Tuning a nanobody against a RelE/ParE family toxin

The target is a RelE/ParE family toxin from a type II toxin-antitoxin system of Pseudomonadota. The site on it spans a strand near the N terminus, the flanking loops and a neighbouring helical surface, where hydrophobic side chains lie among charged ones.

Target sequence: MTDANPYKLRIPDELASFIRKLHPRIKKHVRYAFETILEDPYSGKALKDELEGLRTFRIKRYRVIYRINKKCSELEIVALGPRKNIYEDTFRIISK

The binder is a 112-residue nanobody, which starts as: EVQLVESGGGLVQAGGSLRLSCVASGIEVQYYKLAWYRQPPGNERDWVATILVVWETYADSVKGRFTVSRDNAKNTLYLQMNSLEPEDTATYYCWDKANRIWGQGTLVTVSS

A model of the two together, with the target as the first chain:
Amino acid sequence: MTDANPYKLRIPDELASFIRKLHPRIKKHVRYAFETILEDPYSGKALKDELEGLRTFRIKRYRVIYRINKKCSELEIVALGPRKNIYEDTFRIISK
Amino acid sequence: EVQLVESGGGLVQAGGSLRLSCVASGIEVQYYKLAWYRQPPGNERDWVATILVVWETYADSVKGRFTVSRDNAKNTLYLQMNSLEPEDTATYYCWDKANRIWGQGTLVTVSS
Repeated sequence: MTDANPYKLRIPDELASFIRKLHPRIKKHVRYAFETILEDPYSGKALKDELEGLRTFRIKRYRVIYRINKKCSELEIVALGPRKNIYEDTFRIISK
Repeated sequence: EVQLVESGGGLVQAGGSLRLSCVASGIEVQYYKLAWYRQPPGNERDWVATILVVWETYADSVKGRFTVSRDNAKNTLYLQMNSLEPEDTATYYCWDKANRIWGQGTLVTVSS
């Protein structure tokens, strides 16, 4: 039998609002990324050092930063943005 | 325990409208990829619509006529069906992808 991946997807309201306003082509790519992560939570690359515990999923020049919480079967979307800024932006988000 | 309970089905004339509801328990509808499927008599279940975060997507056969939505406060998923055709006759199911749970279904019959 195929394993179930019963993860819920948690996303901050502010980030959901941001995604809704994206250009339709980018918004479609983000949808694909979220669907892929839900089907395979480990499809993103594990991050190290100050970002340990987080994973990154590539969408061309964008990145989705997320956390897998196995205990509550939850995928938390932490950040979304251009590759060049996203890791510094994520560090600021989680450092507070 | 996750449960999905559909309602709102019935007999409607072609060209008419109907709104289906799917009340969820055991999950919060805003956090899950949820879908409507339908099973015409004697046929397999066909995908109708999906809602995930800010995306609502539709099968080509219903695009422009059906609208999926949710009310997070009522923990309910909706399917608004307009311009119904006899070919829309089916049992409609809601589906939770993550938990692989179906509702019991609600029958929609569209008469010509």

Every structure and binding outcome here is a computed prediction, with no experiment behind it. Residues are numbered sequentially along each chain, not by an antibody scheme.

In the starting model, the binder's CDR1 loop lies along the target's K8 to R10 strand, CDR2 meets the helices, and CDR3 reaches target A4, P6 and E39. Each trial makes one or two swaps in the baseline, the best design so far, and is judged against it.

Trial 1. Y31T on the binder sends predicted binding far below the baseline. In CDR1, Y31 rests against target K8, L9 and R10, with a backbone-to-backbone hydrogen bond to L9 and another hydrogen bond to R10. The variant has no reliable pose to inspect, but threonine is probably too short to cover the strand as the ring does. Y31 stays.

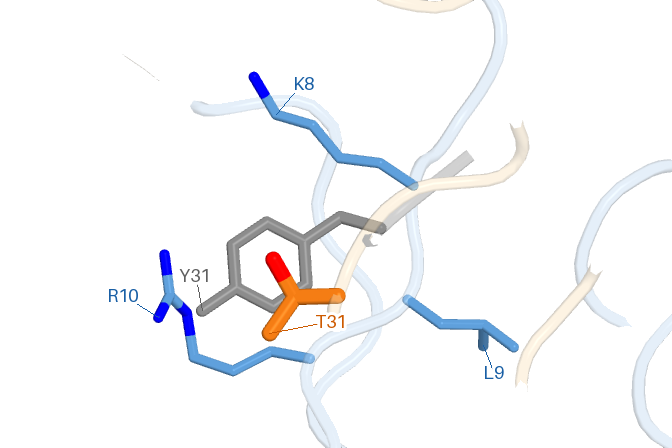
Y31T beside target K8, L9 and R10, with the old side chain in gray, the new one in orange and target residues in blue. The close-ups each come from a single predicted structure, whose polar contacts are dashed; the text goes by what most predictions agree on, which may be fewer bonds.

Trial 2. Introduced into the binder, Y31W leaves predicted affinity about the same. Tryptophan still lies against target K8 and R10 and keeps the backbone bond with L9, though the L9 packing and the hydrogen bond to R10 disappear. This suggests that a broad aromatic face matters more than those two contacts. With no clear gain, the baseline keeps tyrosine.

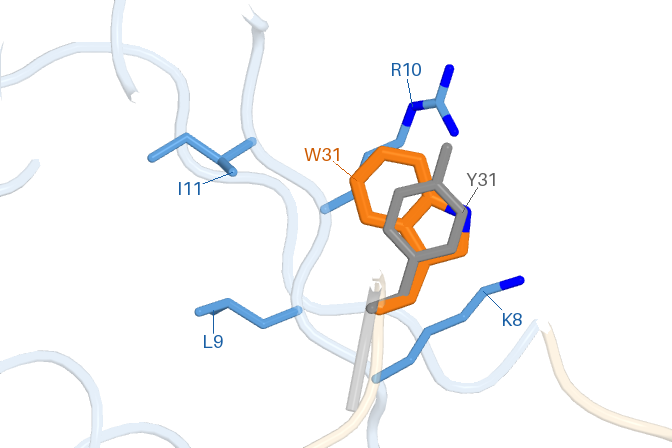
Y31W with target K8, L9, R10 and I11.

Trial 3. Bearing Y31K, the binder is predicted to hold the target much less strongly. The swap trades the ring for a flexible, positive side chain next to target K8 and R10, themselves positive. Repulsion and lost packing are plausible causes, although the modelled complex is too uncertain to show either. The swap is dropped.

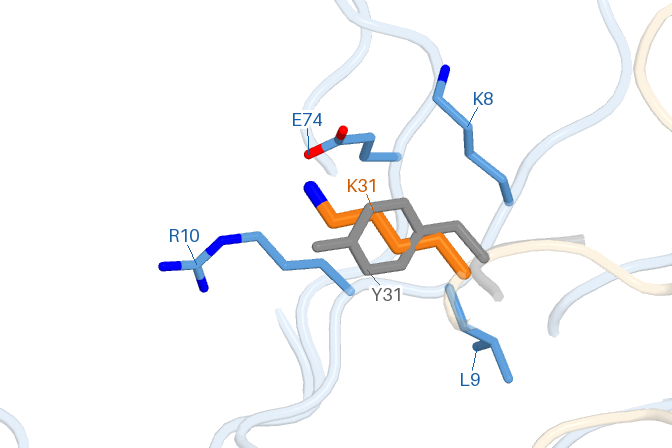
Y31K with target K8, L9, R10 and E74.

Trial 4. In terms of predicted binding, E28Q/L52V is a large step backward. In the baseline, CDR1's E28 forms a salt bridge with target K8, and CDR2's L52 touches target L38. Glutamine removes the charge and valine shortens the hydrophobic reach. Either could explain why no dependable pose emerges, and neither is kept.

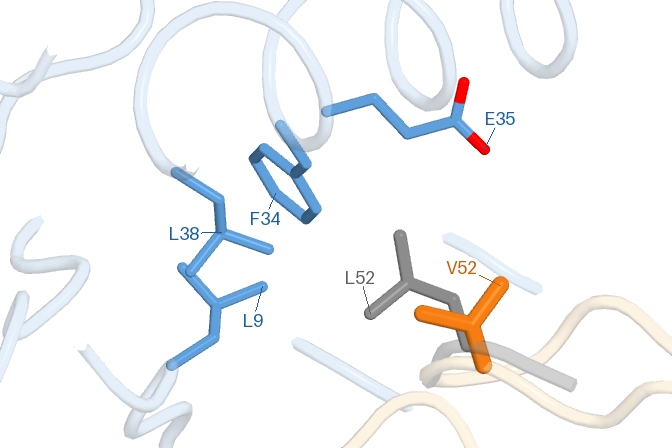
The L52V swap with target L9, F34, E35 and L38.

Trial 5. K33H/A98V yields what is expected to be a much looser binder. K33 in CDR1 pairs with target E35, while A98 in CDR3 sits against target P6. A mostly neutral histidine would weaken the charge pairing, and valine may crowd the proline. The variant cannot be placed with confidence, and the pair is discarded.

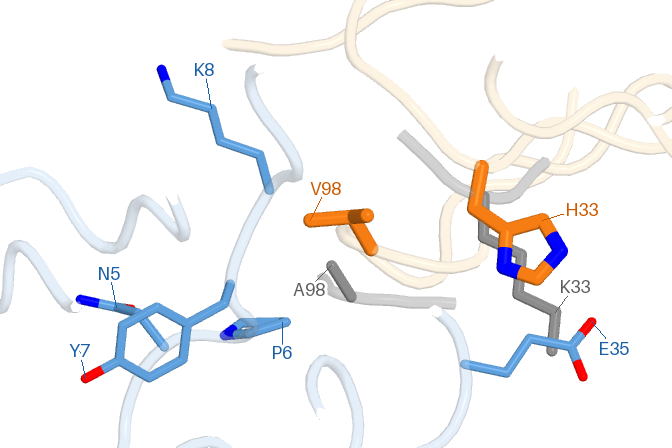
K33H/A98V with target N5, P6, Y7, K8 and E35.

Trial 6. The Y32S/L52R variant's affinity is estimated to be far lower than the baseline's. Serine removes the CDR1 ring that leans on target K8, and arginine puts a charge where leucine meets the hydrophobic target L38. Both look costly, but they arrive together and give no trustworthy pose, so the cause stays open. The baseline stands.

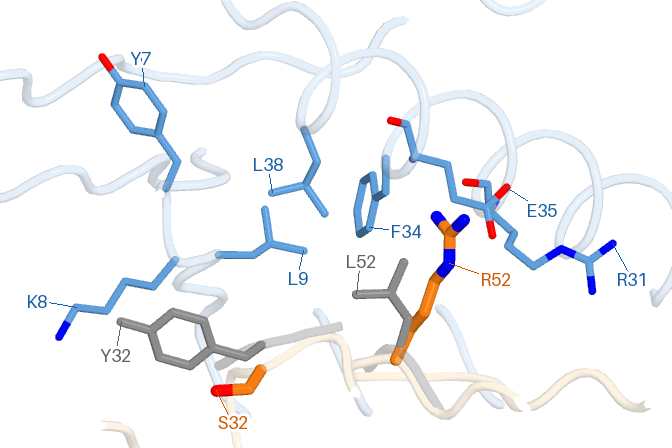
Y32S/L52R laid onto the earlier design's pose, with target residues including K8, E35 and L38.

Trial 7. With Y32H/V54P on the binder, computed binding falls steeply. Binder Y32 contacts target K8, and V54 in CDR2 nestles against A16, I19 and R20 on a target helix. Histidine offers a smaller ring, while proline restricts the backbone and might reshape CDR2. No convincing complex is available to check this, and the pair is set aside.

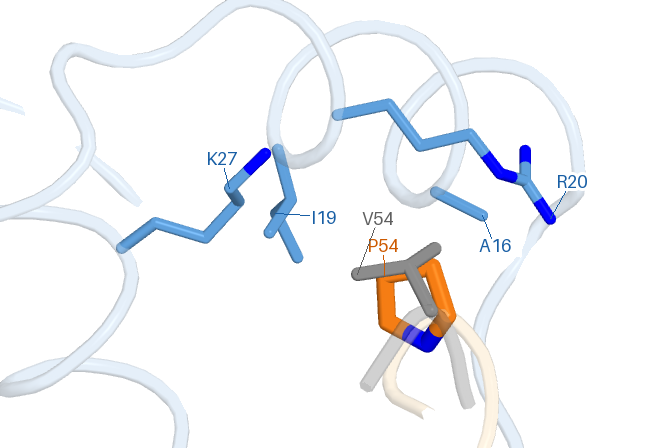
The V54P swap with target A16, I19, R20 and K27.

Trial 8. Introduced together, Y32D/V54T severely compromises predicted affinity. Aspartate could in principle pair with target K8, but it gives up the ring resting there. Threonine has valine's shape but brings a hydroxyl toward the nonpolar target A16 and I19. With the pose unresolved, either remains a possible cause. Neither is carried forward.

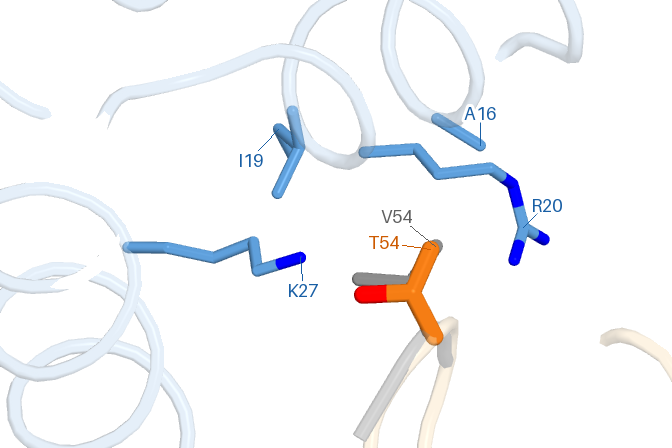
The V54T swap with target A16, I19, R20 and K27.

Trial 9. Carrying Y32S/L52Y, the binder is modelled as binding far more weakly. Position 32 again loses its ring against target K8, while a larger, hydroxyl-tipped ring replaces the leucine beside target L38. There is no reliable pose. Y32S is shared with trial 6, which makes it a suspect without clearing L52Y. The baseline is unchanged.

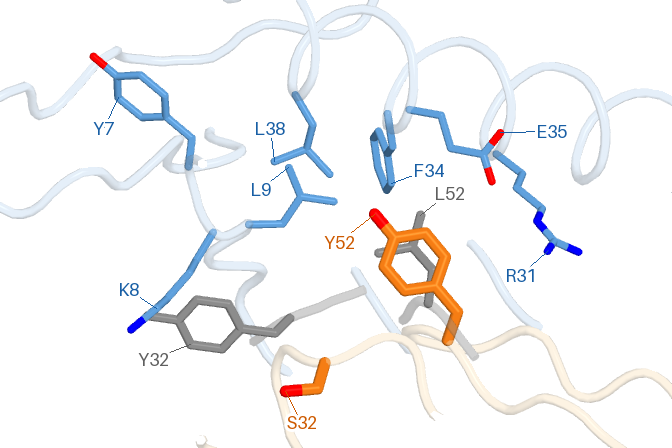
Y32S/L52Y with target residues including K8, L9, F34 and L38.

Trial 10. For predicted binding, V53I/V54R is a major setback. In CDR2, V53 fits against target I11 and F34, and V54 against target A16, I19 and R20. Both swaps add bulk, and arginine brings positive charge near R20. Crowding or repulsion may be responsible, though the variant's placement is too doubtful to tell. Both valines stay.

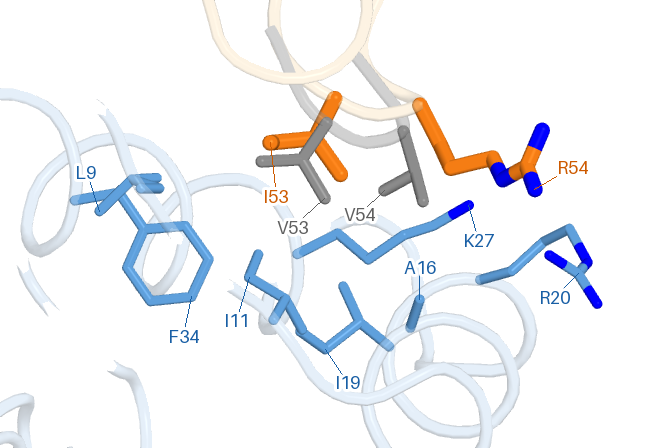
V53I/V54R with target residues including I11, A16, I19, R20 and F34.

Trial 11. Y32H/K97R yields a binder predicted to be much tighter. H32 keeps the contact with target K8. In CDR3, R97 retains lysine's salt bridge to target E39 and adds hydrogen bonds to the backbone of target Y7 and L38. Elsewhere, binder E28 gains a salt bridge to target R10 and binder L52 gains packing with target L9 and E35, while binder Y31 loses its packing against K8. Arginine's ability to donate several hydrogen bonds at once is an appealing explanation, but neither swap is tested alone. Since histidine is tolerated here, V54P becomes the likelier problem in trial 7. This variant is the new baseline.

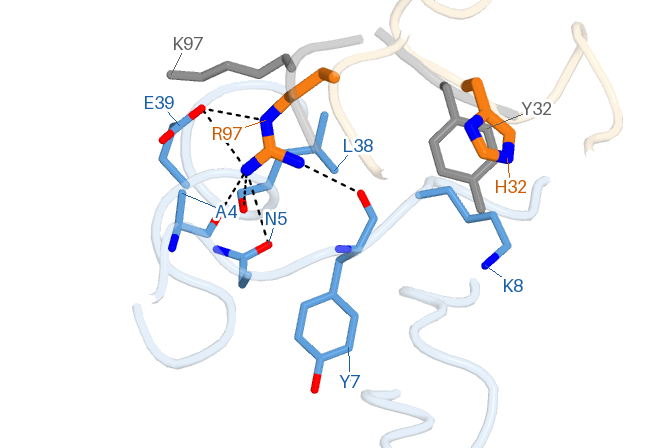
Y32H/K97R with target A4, N5, Y7, K8, L38 and E39.

Trial 12. The L52F variant's affinity is estimated to be higher than the baseline's. Leucine touches target L9, E35 and L38, and phenylalanine keeps these while also reaching F34. The ring appears to fill the space between strand and helix more completely. Binder R97 also settles against target L38, and binder A98 regains its starting contact with target P6. L52F joins the baseline.

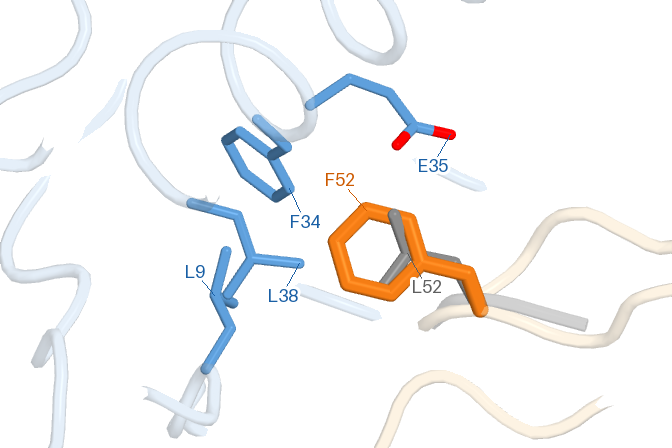
L52F with target L9, F34, E35 and L38.

Trial 13. F52P/R97D on the binder drives predicted binding sharply down. Proline removes the ring lying against target L9, F34, E35 and L38. Binder R97, which in this baseline bonds to the backbone of target N5 and Y7 and pairs with E39, becomes an acid that would probably repel that glutamate. No credible pose results, and both swaps are rejected.

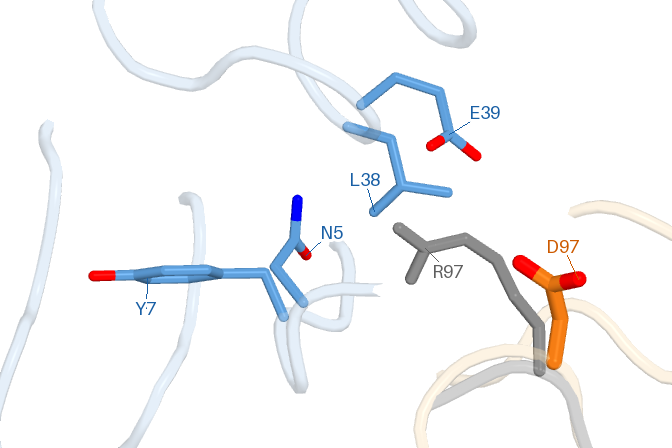
The R97D swap, laid onto the earlier design's pose, with target N5, Y7, L38 and E39.

Trial 14. Introduced into the binder, Y31K/R97L gives a greatly reduced computed affinity. Y31K, beside target K8 and R10, is already damaging alone in trial 3. Leucine at binder position 97 might still touch target L38, but its side chain can form neither the hydrogen bonds nor the salt bridge to E39. The pose is uncertain, as is leucine's share of the loss. The baseline holds.

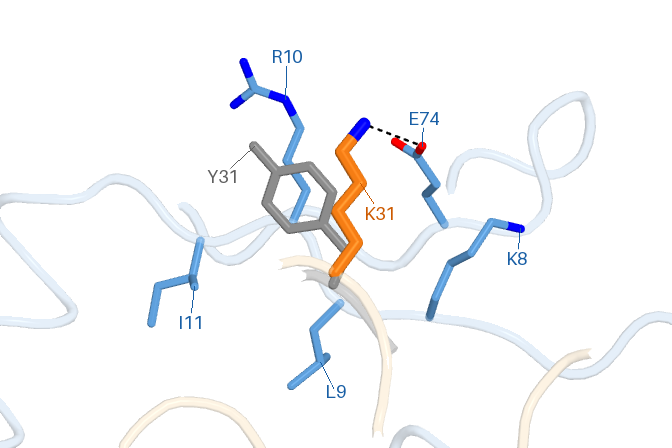
The Y31K swap with target K8, L9, R10, I11 and E74.

Trial 15. Bearing F52V, the binder is expected to grip the target far less strongly. Although the complex cannot be modelled reliably, valine seems too short to span target L9, F34, E35 and L38 as the ring does. This lone swap suggests that position 52 needs size as well as hydrophobicity, and that valine could have contributed to the loss in trial 4. F52 stays.

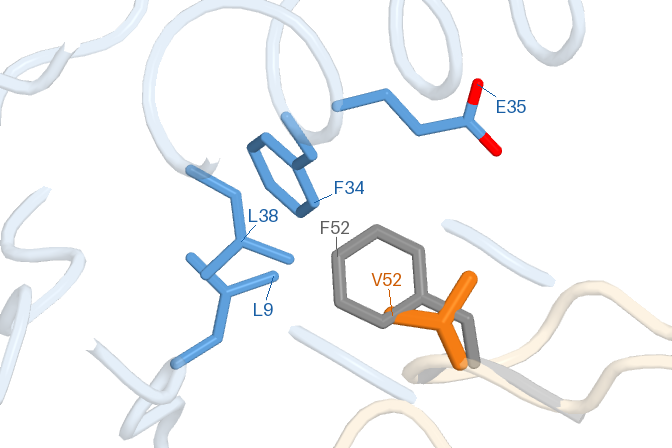
F52V with target L9, F34, E35 and L38.

Trial 16. In terms of modelled binding, E56G/R97I is a long step back. The baseline has salt bridges from CDR2's E56 to target R20 and from CDR3's R97 to target E39. The swaps remove both charges along with arginine's hydrogen-bonding tip, and glycine may loosen CDR2. These effects cannot be separated, no firm pose is found, and the pair is dropped.

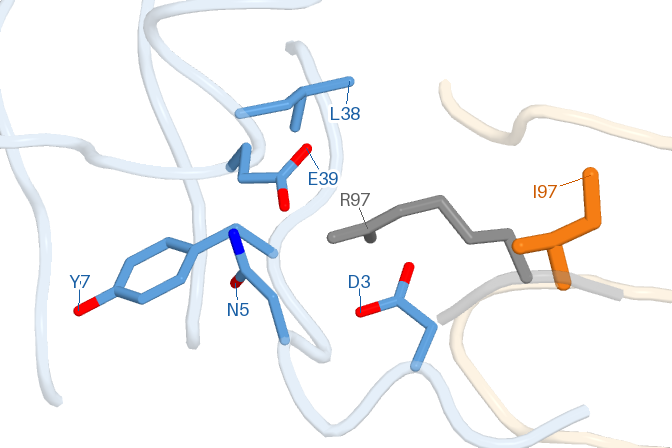
The R97I swap with target D3, N5, Y7, L38 and E39.

Trial 17. W55G yields a far looser binder in the prediction. W55 in CDR2 lies among target I19, K27, V30, R31 and F34, and hydrogen-bonds to the backbone of K27. Glycine has no side chain to fill that space, so the loss of a major anchor probably explains why the variant finds no clear pose. W55 is retained.

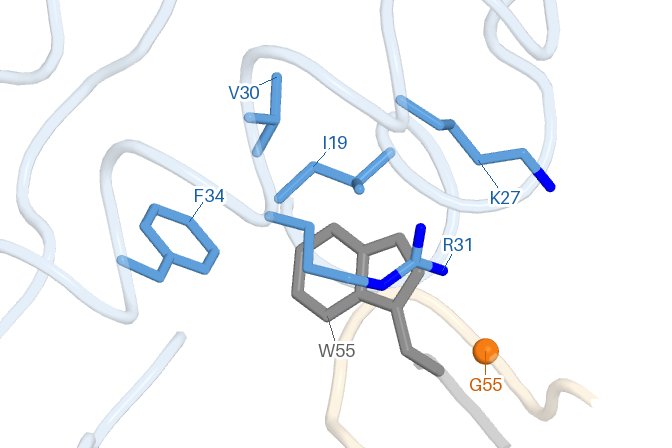
W55G with target I19, K27, V30, R31 and F34.

The best design is the one from trial 12, carrying Y32H/L52F/K97R. It is predicted to bind far better than the start, and its interface is modelled with confidence.

Final sequence: EVQLVESGGGLVQAGGSLRLSCVASGIEVQYHKLAWYRQPPGNERDWVATIFVVWETYADSVKGRFTVSRDNAKNTLYLQMNSLEPEDTATYYCWDRANRIWGQGTLVTVSS

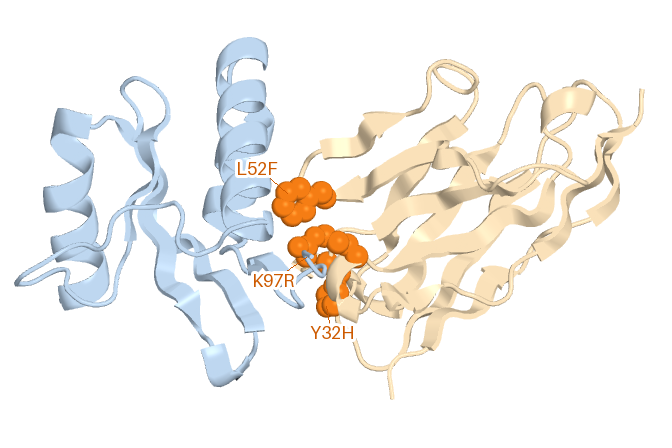
The whole final complex, with the target in pale blue, the binder in pale orange and the side chains changed by Y32H/L52F/K97R as orange spheres.

So what does this target want? On its helical face, the predictions favor large hydrophobic side chains from CDR2. Tryptophan at binder position 55 appears to be an anchor, and at 52 phenylalanine does better than leucine and far better than valine. Between them, binder V53 and V54 supply compact nonpolar packing, though they are only changed in paired swaps.

Along the target's strand, the predictions favor an aromatic residue at binder position 31, either tyrosine or tryptophan, with its backbone bonded to target L9. At binder position 32, a histidine or tyrosine ring covers target K8. The preferred design pairs H32 with R97, whose side chain links target E39 to the backbone of the target's N-terminal loop. Matching charges complete the interface, with binder E28, K33 and E56 facing target R10, E35 and R20, respectively.

The clearest things to avoid are threonine or lysine at binder position 31, valine at 52 and glycine at 55, each of which sharply lowers predicted binding on its own. Paired swaps argue more tentatively against serine or aspartate at 32, proline or arginine in the hydrophobic stretch of CDR2, and removing or reversing the charges that form the salt bridges.